The site on aspartate/glutamate racemase considered here asks a binder to solve two chemical problems at once. One part is a strand whose backbone can pair with an incoming strand, although its side chains alternate between greasy, basic and aromatic. Beside it lie helices that present a hydrophobic patch interrupted by acidic and basic residues. A binder must therefore bury nonpolar surface without leaving charges unmatched. The effects on binding described below are all predictions, and the structures are computed models; nothing here was measured.

Target, aspartate/glutamate racemase (possibly one domain of it): MLALLHTSMVHVPVFNALRDENHPGLELRHLVYEELLGRARGLGPAGAAEATRTVISEITAEGATAVLCTCSTIGAVAEAAGAELGVPVLRVDRPMAAAAVAYGSRITVLAALEATLRPTSDLLHEEAAAAGREVSLRPVLVPDAWRRFEKGDLEGYAWAVAEAIEEVEDADVIVLAQASMTPGAQLVPSKIPVLSSPRLGLEAAAKLV

Starting binder, a 78-residue minibinder: MSEEKKAEIRALTAELMIRIAQFMAFAREIKRNGLNDKKHLEKLYKMRQEIYDSLIELFRKSGDSIVFKSSDDFDFFF

Predicted structure:
Amino acid sequence: MLALLHTSMVHVPVFNALRDENHPGLELRHLVYEELLGRARGLGPAGAAEATRTVISEITAEGATAVLCTCSTIGAVAEAAGAELGVPVLRVDRPMAAAAVAYGSRITVLAALEATLRPTSDLLHEEAAAAGREVSLRPVLVPDAWRRFEKGDLEGYAWAVAEAIEEVEDADVIVLAQASMTPGAQLVPSKIPVLSSPRLGLEAAAKLV
Amino acid sequence: MSEEKKAEIRALTAELMIRIAQFMAFAREIKRNGLNDKKHLEKLYKMRQEIYDSLIELFRKSGDSIVFKSSDDFDFFF
């Protein structure tokens, strides 16, 4: 079975719906560990490392054959834990990053949470190096978006993301650094391709089990 | 999967997202305004339990499982 490591309950129904639509018969086990995001925001991603390693070890012992980490902020920490434990662990945004590098060299990275910008930028540079390509990254923090999310104003959050997408210029592709931003891409047409992590990430993780 | 089943899943998903958003909003209001008395926390935990019940029902239809690894300590919710 595939385990999903979440730092928010908001991802649970989203990934179940994607599984039901695109991967019928894929058994999922959701693990919601909200404290990991708080540790990563307060102490940096390394501050979540021990707890992340522990939970991946536990869910693997319970029968998970692969883990998909749906939190961009701790994605590198989760993959490092997998490598140490000898367990297949994929961060949800890696397939998106690979696709972005394949689209073109000028990549705008939109994030609602500042803590996600550096991990996402590092991932894009890693995928560019692996592909033998040079990229130019423009990290952009979407104004007021995280405040709306934290208040449960999901519609206002999606519109803030959509507005930021419309404002992007001089880019070959737009990357949404956080899975929660995906609905914003559906609100407006964009001539610049917009990539998000959930569909591509689940597709790649399904091949690991 | 039938179109009726797909529509049912989408409706359940949308309802769950609304309930989760309301839970998040109330939790943030409690933290921001220092409203961590027994009455506010009991309401917060009731909202969480209603979300858990809805997820259990959804999973009963799909055969999936869910584990919450969260402290009941309010400070770790946010």

In the starting model, the binder's helix 1 placed Thr13, Met17, Ile20 and Phe23 against the target's Met9, Val10 and Pro13, while Arg28 formed a salt bridge with the target's Glu150. Helix 2 contributed Ile51 and Phe59. The binder's strand, residues 65 to 69, paired through its backbone with the target's Leu28, His30 and Val32, and Asp64 just before it formed a salt bridge with the target's Arg19.

Carrying F59L, the binder was predicted to attach to the target far more firmly, and this mutant became the baseline. Phe59, on helix 2, had packed on the target's Val12, Asn16 and His30. Leu59 kept Asn16 and His30, while the binder's Leu55 newly packed on Val12 and Pro13, and Ser62 hydrogen-bonded to Arg19. The smaller side chain probably left room for these neighbors to share the surface.

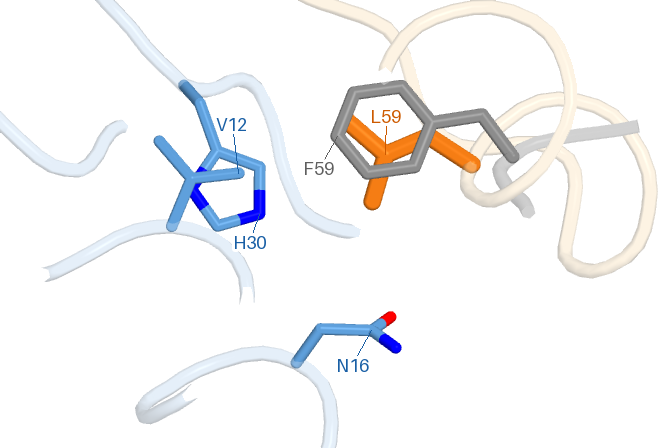
Close-up of F59L, with the old side chain in gray, the new one in orange and the target's Val12, Asn16 and His30 in blue. Throughout, dashed lines are the polar contacts of just the one model drawn; the description keeps to bonds found in a majority of the models.

T13K, R28K, L55M and D64W, introduced together, were predicted to weaken binding severely, so the baseline stood. Thr13 had touched the target's Pro13, Arg28 had bridged to Glu150, Leu55 had packed on Val12 and Pro13, and Asp64 had held Arg19 and the backbone of Leu28. The model gave no reliable placement for the mutant, so its new contacts cannot be read. One likely contributor is that neutral Trp64 could not replace the acid facing Arg19, but the four substitutions were not separated.

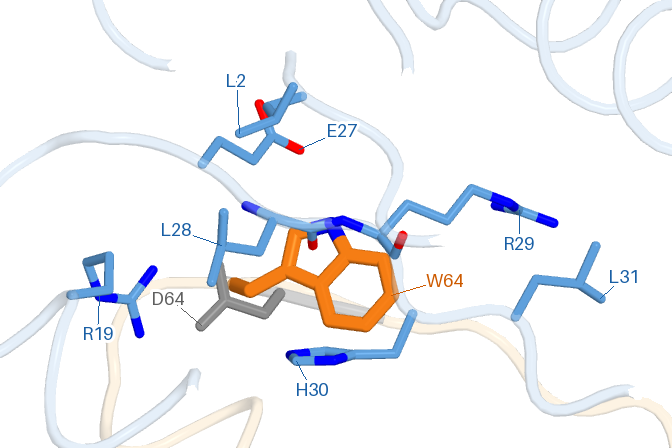
Close-up of D64W, laid onto the earlier design's pose, near the target's Arg19, Leu28 and His30.

Binding of the binder to the target, given A27N, was predicted to drop, and the baseline was kept. Residue 27 lies on helix 1 and had no steady contact with the target as either Ala or Asn. The only recorded loss was elsewhere, where the binder's Tyr52 no longer packed on the target's Met9. The contacts offer little explanation beyond that.

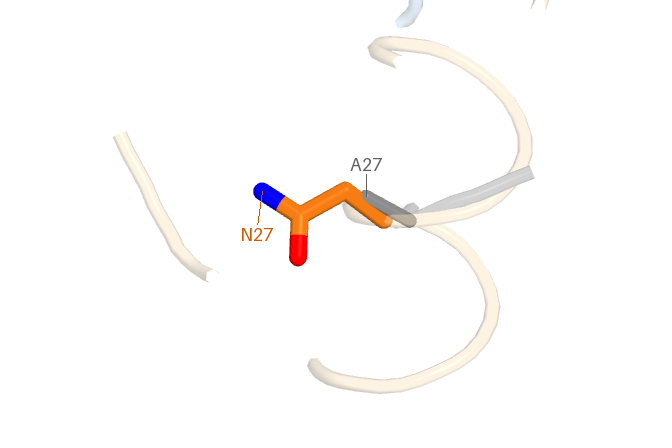
Close-up of A27N on helix 1, where no target residue is close enough to be drawn.

A25D is worth a look, because it was predicted to impair binding to the target badly; it was not carried forward. Ala25, on helix 1, shared a backbone hydrogen bond with the target's Lys151. Asp25 kept that bond and also packed on the Lys151 side chain, an apparently favorable pairing of opposite charges. The binder's Leu16 lost its contact with Pro13, but this hardly accounts for so large a predicted penalty.

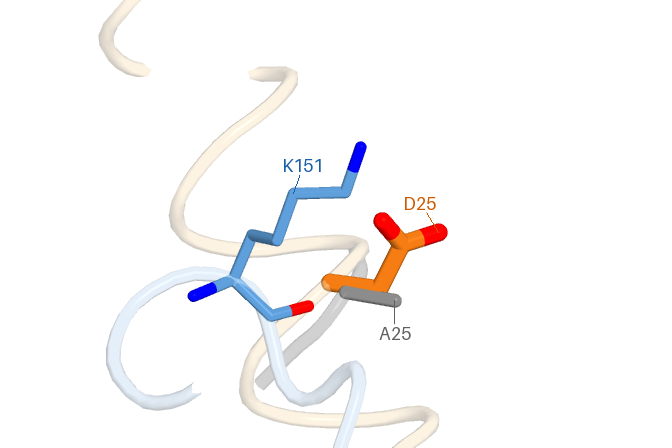
Close-up of A25D beside the target's Lys151.

Relative to the baseline, R28F, F68I, S70P and F76I together seemed, in the prediction, to favor complex formation with the target, and this mutant became the new baseline. On helix 1, Phe28 gave up Arg28's salt bridge with Glu150 but packed on Phe149 and Glu150; an aromatic side chain plausibly suits Phe149. In the strand, Ile68 kept Val32 but lost Met9. In the loop beyond, Pro70 just grazed Glu34, and residue 76 moved its packing from Glu35 to Glu34. Elsewhere, Arg48 gained a salt bridge and Tyr52 a hydrogen bond, both with Glu34, and Met17 reached Val14, while Met1 and Ile9 lost contacts around Ala17 and Asp20. The gain belongs to the set, not to any one member.

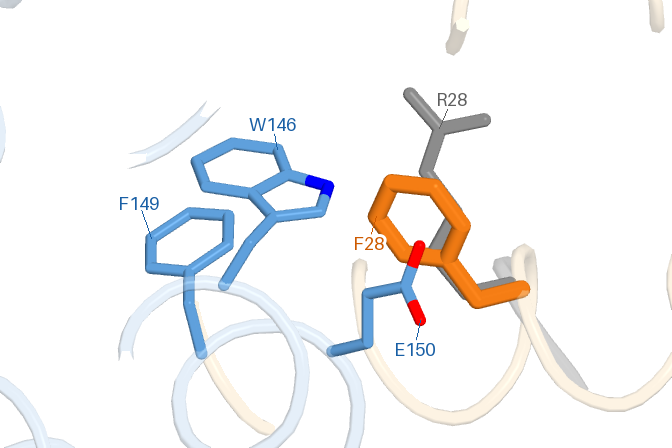
Close-up of R28F, with the old binder laid onto the new pose, near the target's Trp146, Phe149 and Glu150.

Swapped into the baseline, the V67E change was predicted to boost binding to the target, and it was carried forward. Val67, in the middle of the binder's strand, had packed on the target's Leu31 while its backbone paired with His30 and Val32. Glu67 preserved the pairing, formed a salt bridge with Arg29 and both hydrogen-bonded to and packed on Tyr33. The likely benefit is an acid set opposite a basic residue.

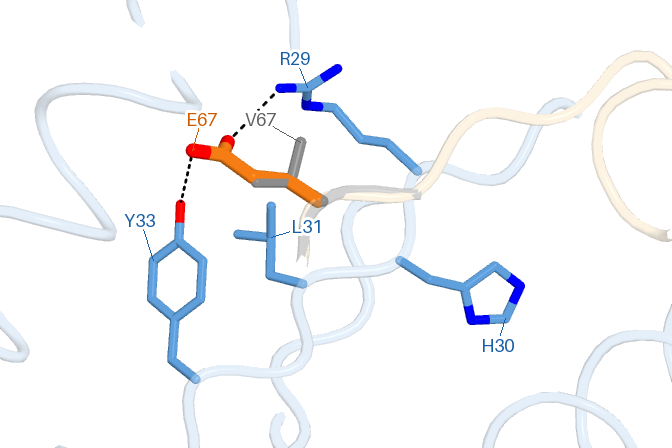
Close-up of V67E among the target's Arg29, His30, Leu31 and Tyr33.

Carrying S65W, the binder was predicted to attach far less firmly, and the baseline was unchanged. Ser65 opens the binder's strand, and its backbone bonds with the target's Leu28 and His30 survived in the mutant. Trp65 even packed on Arg29. On helix 1, however, Met17 lost Val14, Ile20 lost Met9 and Phe28 exchanged Trp146 for Lys151, although Met24 gained Phe149 and Gly152. The much larger side chain may have disturbed how the helix settled.

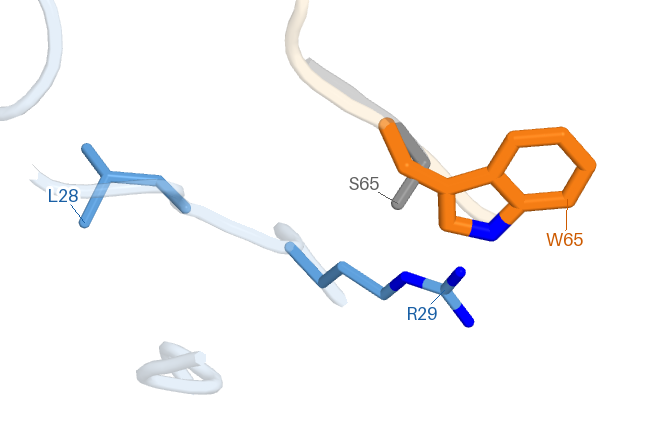
Close-up of S65W near the target's Leu28 and Arg29.

F78D was predicted to weaken binding greatly, and the baseline stood. Phe78 is the binder's C-terminal residue, and its backbone had hydrogen-bonded to the target's Arg41. Asp78 lost that bond and made another with His11. Ile20's contact with Met9, Phe28's with Trp146 and Asp64's hydrogen bond to Asn16 also disappeared, while Met24 gained Phe149. The new polar contact presumably did not repay these losses.

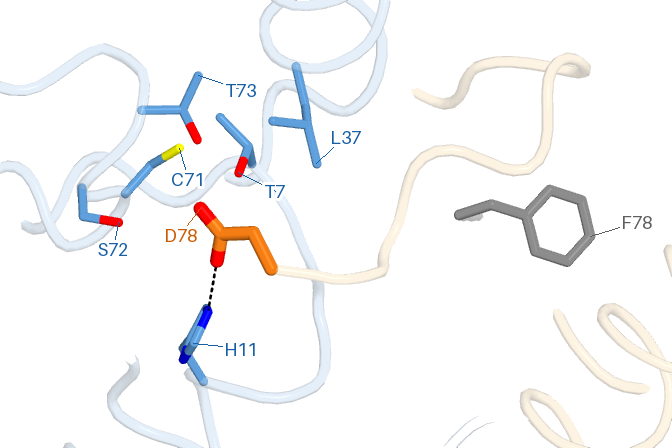
Close-up of F78D, with the old binder laid onto the new pose, near the target's His11, Leu37 and Cys71.

Binding of the binder to the target, given D73E, was predicted to drop sharply, and the substitution was not kept. Asp73, in the C-terminal loop, had only grazed the target's Gly38, and Glu73 made no steady contact. Charge was conserved and only length changed. Farther away, Phe28 lost Trp146 and Phe149 and Met17 lost Val14, while Met24 gained Phe149. How a loop residue would cause those shifts is not evident from the contacts.

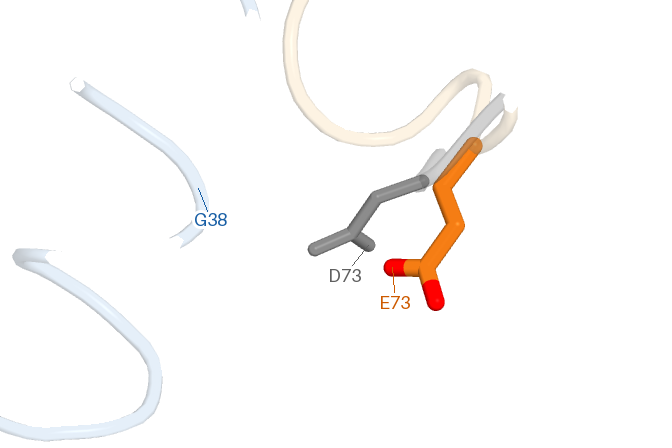
Close-up of D73E near the target's Gly38.

The combination A25E, F28E, L59M and S71I is worth a look, because it was predicted to impair binding to the target badly; the baseline was retained. Glu25 kept the backbone bond with Lys151, and Met59 still packed on His30. Glu28 packed on Lys151 but abandoned Trp146, Phe149 and Glu150, and Ile71 lost the backbone hydrogen bond that Ser71 had made to Glu34. A charged side chain is probably a poor substitute for Phe28 against aromatic residues, though the fault cannot be assigned to one change.

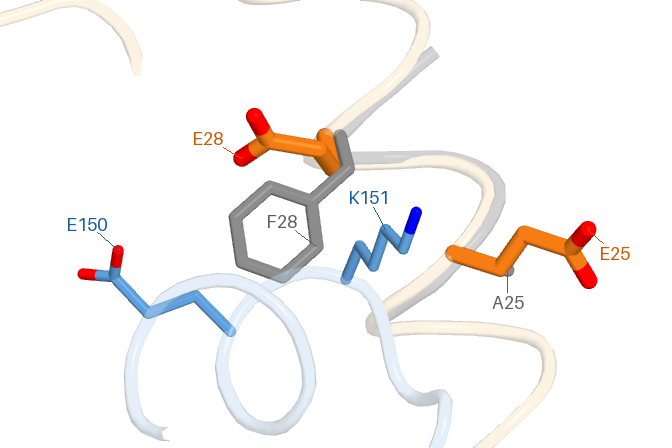
Close-up of F28E and A25E, with the old binder laid onto the new pose, near the target's Glu150 and Lys151.

Relative to the baseline, R32E seemed, in the prediction, to disfavor complex formation strongly, and it was set aside. Arg32, near the end of helix 1, had only brushed the target's Glu150. Glu32 found a salt bridge with Arg147, yet Phe28 lost both Trp146 and Phe149, and Met24 exchanged Val10 for Phe149. Reversing the charge near Glu150 may have introduced repulsion that the new salt bridge did not offset.

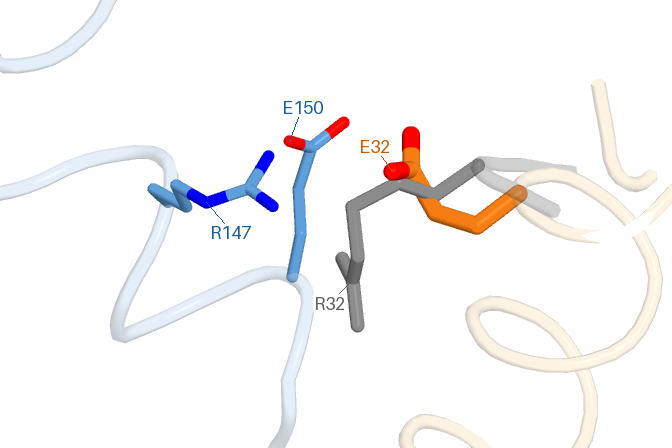
Close-up of R32E near the target's Arg147 and Glu150.

Swapped into the baseline, the R48K change was predicted to impair binding to the target greatly, so the baseline remained. Arg48, on helix 2, formed a salt bridge with the target's Glu34. Lys48 kept it and added packing on Met9. Losses appeared on helix 1 instead: Met17 from Val14, Ile20 from Met9 and Phe28 from Trp146. The local contacts do not explain the size of the decline.

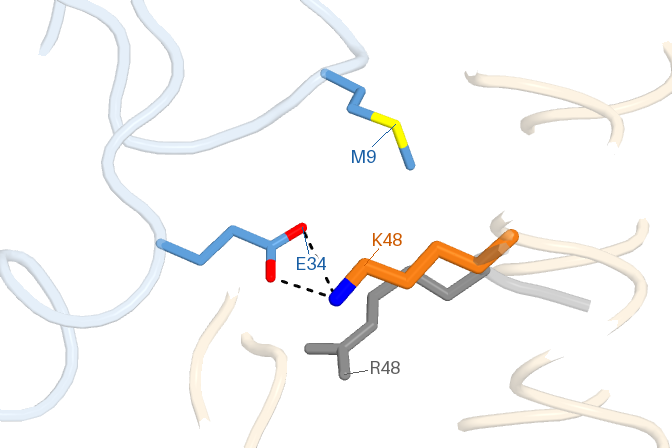
Close-up of R48K near the target's Met9 and Glu34.

Carrying A21L, L55I, L59H and D64S, the binder was predicted to attach far less firmly, and none was carried forward. Leu21 added Phe149 to Ala21's contact with Leu154, and His59 gained a hydrogen bond to Asn16 while still packing on His30. Against this, Ile55 lost Val12, and Ser64 lost Asp64's salt bridge with Arg19 and its hydrogen bonds to Asn16 and the Leu28 backbone. Loss of the negative charge at 64 is a plausible factor, but the substitutions were not tested apart.

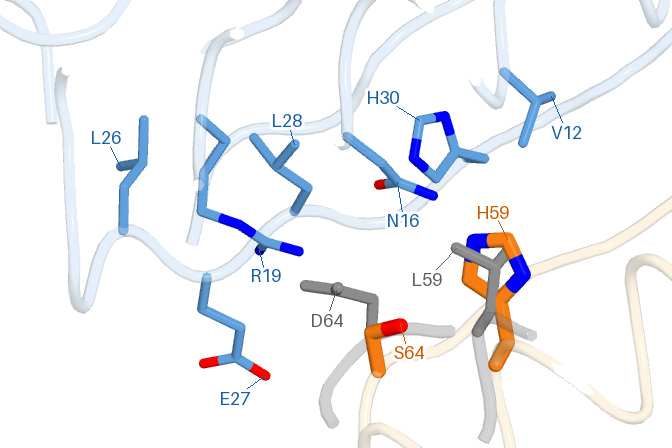
Close-up of D64S and L59H near the target's Asn16, Arg19, Leu28 and His30.

S54L was predicted to have almost no effect on binding, and the baseline was kept. Residue 54, on helix 2, had no steady contact with the target before or after. Some contacts elsewhere vanished, including Thr13 on Pro13, Ile20 on Met9 and Asp64's hydrogen bond to Asn16, without a clear predicted cost.

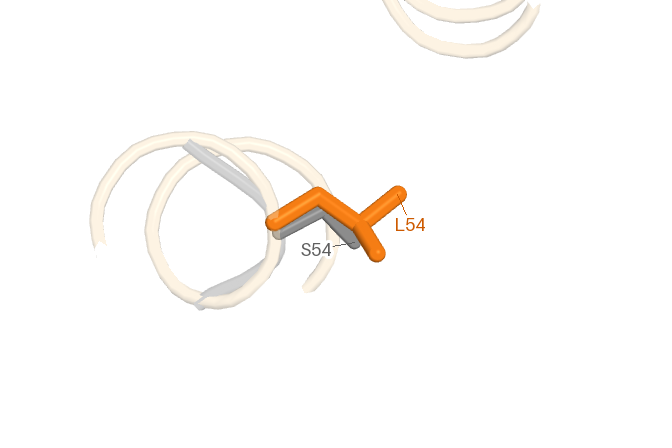
Close-up of S54L on helix 2, where no target residue is close enough to be drawn.

Binding of the binder to the target, given F23W, I51A, L55W and E67Y, was predicted to drop steeply, and the baseline stood. Phe23, Ile51 and Leu55 had all packed on the target's Met9, and Glu67 had bridged to Arg29. No dependable pose emerged for the mutant, so the fate of these contacts is unknown. Neutral Tyr67 could not have kept the salt bridge, but the other three changes may matter as much.

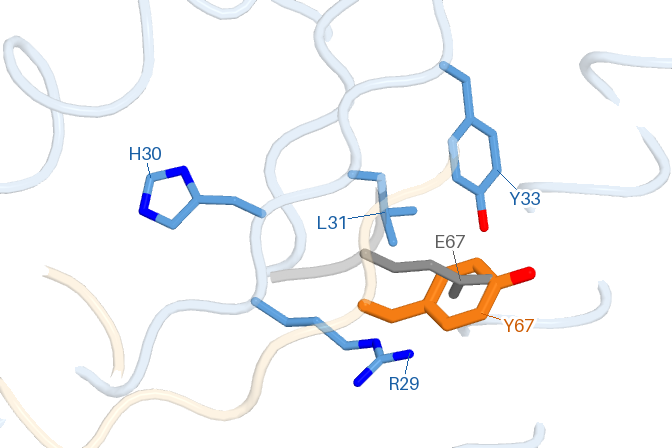
Close-up of E67Y, laid onto the earlier design's pose, near the target's Arg29, His30, Leu31 and Tyr33.

I9H, L55H, E67K and S71E form a mutant worth a look, because it was predicted to impair binding to the target badly; the baseline was unchanged. His9 gained a hydrogen bond to Asp20, but His55 lost Met9 and Glu71 lost touch with Glu34. Lys67 kept the strand pairing yet sat close to the target's Arg29, where like charges would be expected to repel. The whole pose also shifted, and Phe28 left Trp146 and Phe149, so no single change can be blamed.

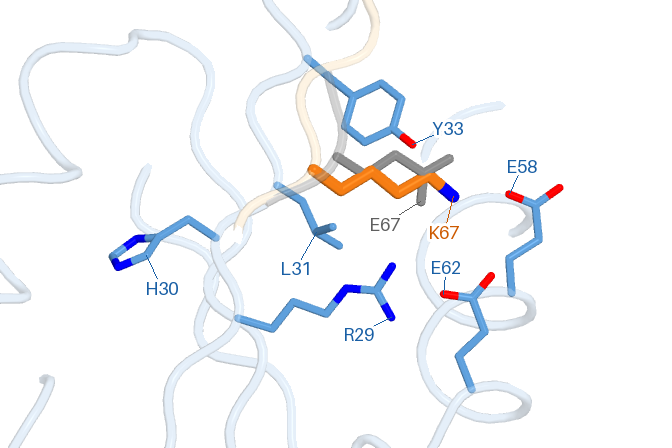
Close-up of E67K near the target's Arg29, His30, Leu31 and Tyr33.

Relative to the baseline, M17L, A21F, R32K and D64A together seemed, in the prediction, to disfavor complex formation, and they were not adopted. Leu17 preserved the contacts with Pro13 and Val14, and Phe21 spread over Val10, Phe149, Gly152 and Leu154. Lys32 lost Arg32's faint contact with Glu150, and Ala64 kept only marginal contacts in place of Asp64's salt bridge and hydrogen bonds. The added hydrophobic contact probably did not make up for the missing acid, although the effects remain entangled.

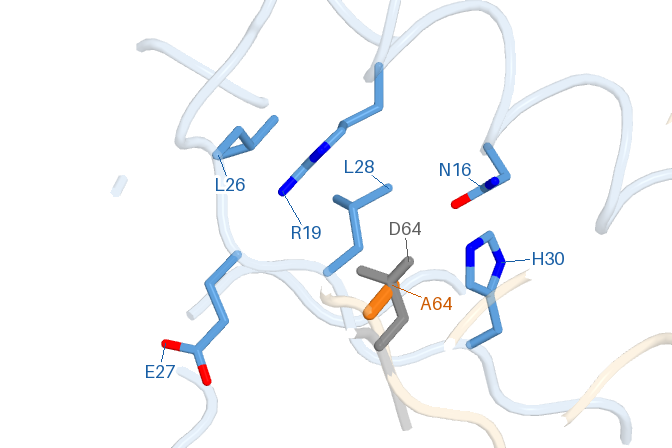
Close-up of D64A near the target's Asn16, Arg19, Leu28 and His30.

The best design overall was therefore the V67E mutant, which also carried F59L, R28F, F68I, S70P and F76I. It was predicted to bind far better than the starting binder.

Best design: MSEEKKAEIRALTAELMIRIAQFMAFAFEIKRNGLNDKKHLEKLYKMRQEIYDSLIELLRKSGDSIEIKPSDDFDIFF

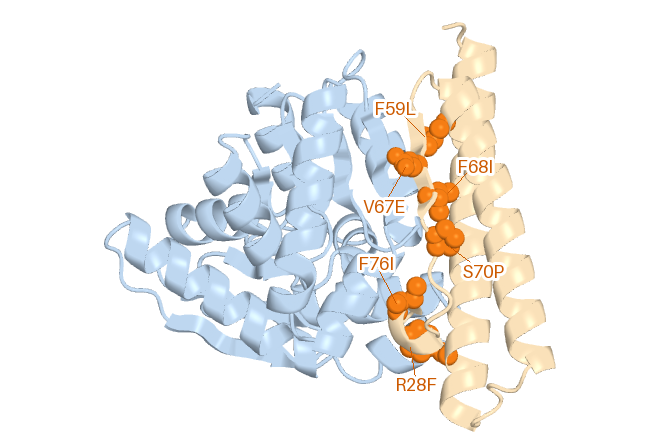
The whole final complex, with the target in pale blue, the binder in pale orange and the side chains that differ from the start as orange spheres.

The predictions favor a binder that pairs its strand, residues 65 to 69, with the target's backbone from Leu28 to Glu34 and chooses the side chains along it by charge and size. Position 67 favors an acid, which meets Arg29 and Tyr33; Lys and Tyr there appeared only in poorly ranked combinations. Position 65 favors a small residue over Trp. Asp64 appears valuable for Arg19, Asn16 and the Leu28 backbone, although Trp, Ser and Ala were tried there only alongside other changes.

On the helices, nonpolar side chains at 17, 20, 23, 51 and 55 suit the patch around Met9, Val10, Val12, Pro13 and Val14. Leu at 59 was clearly favored over Phe. An aromatic residue at 28 fits Trp146 and Phe149, though its benefit was never isolated. Arg is preferred at 48, even over Lys, and an acid should be avoided at 32. Ala is the safer choice at 25 and 27, as are Asp at 73 and Phe at 78 over the single replacements tried, while 54 seems tolerant. Above all, a new local contact did not guarantee a better prediction: several mutants gained one while helix 1 lost its hold elsewhere.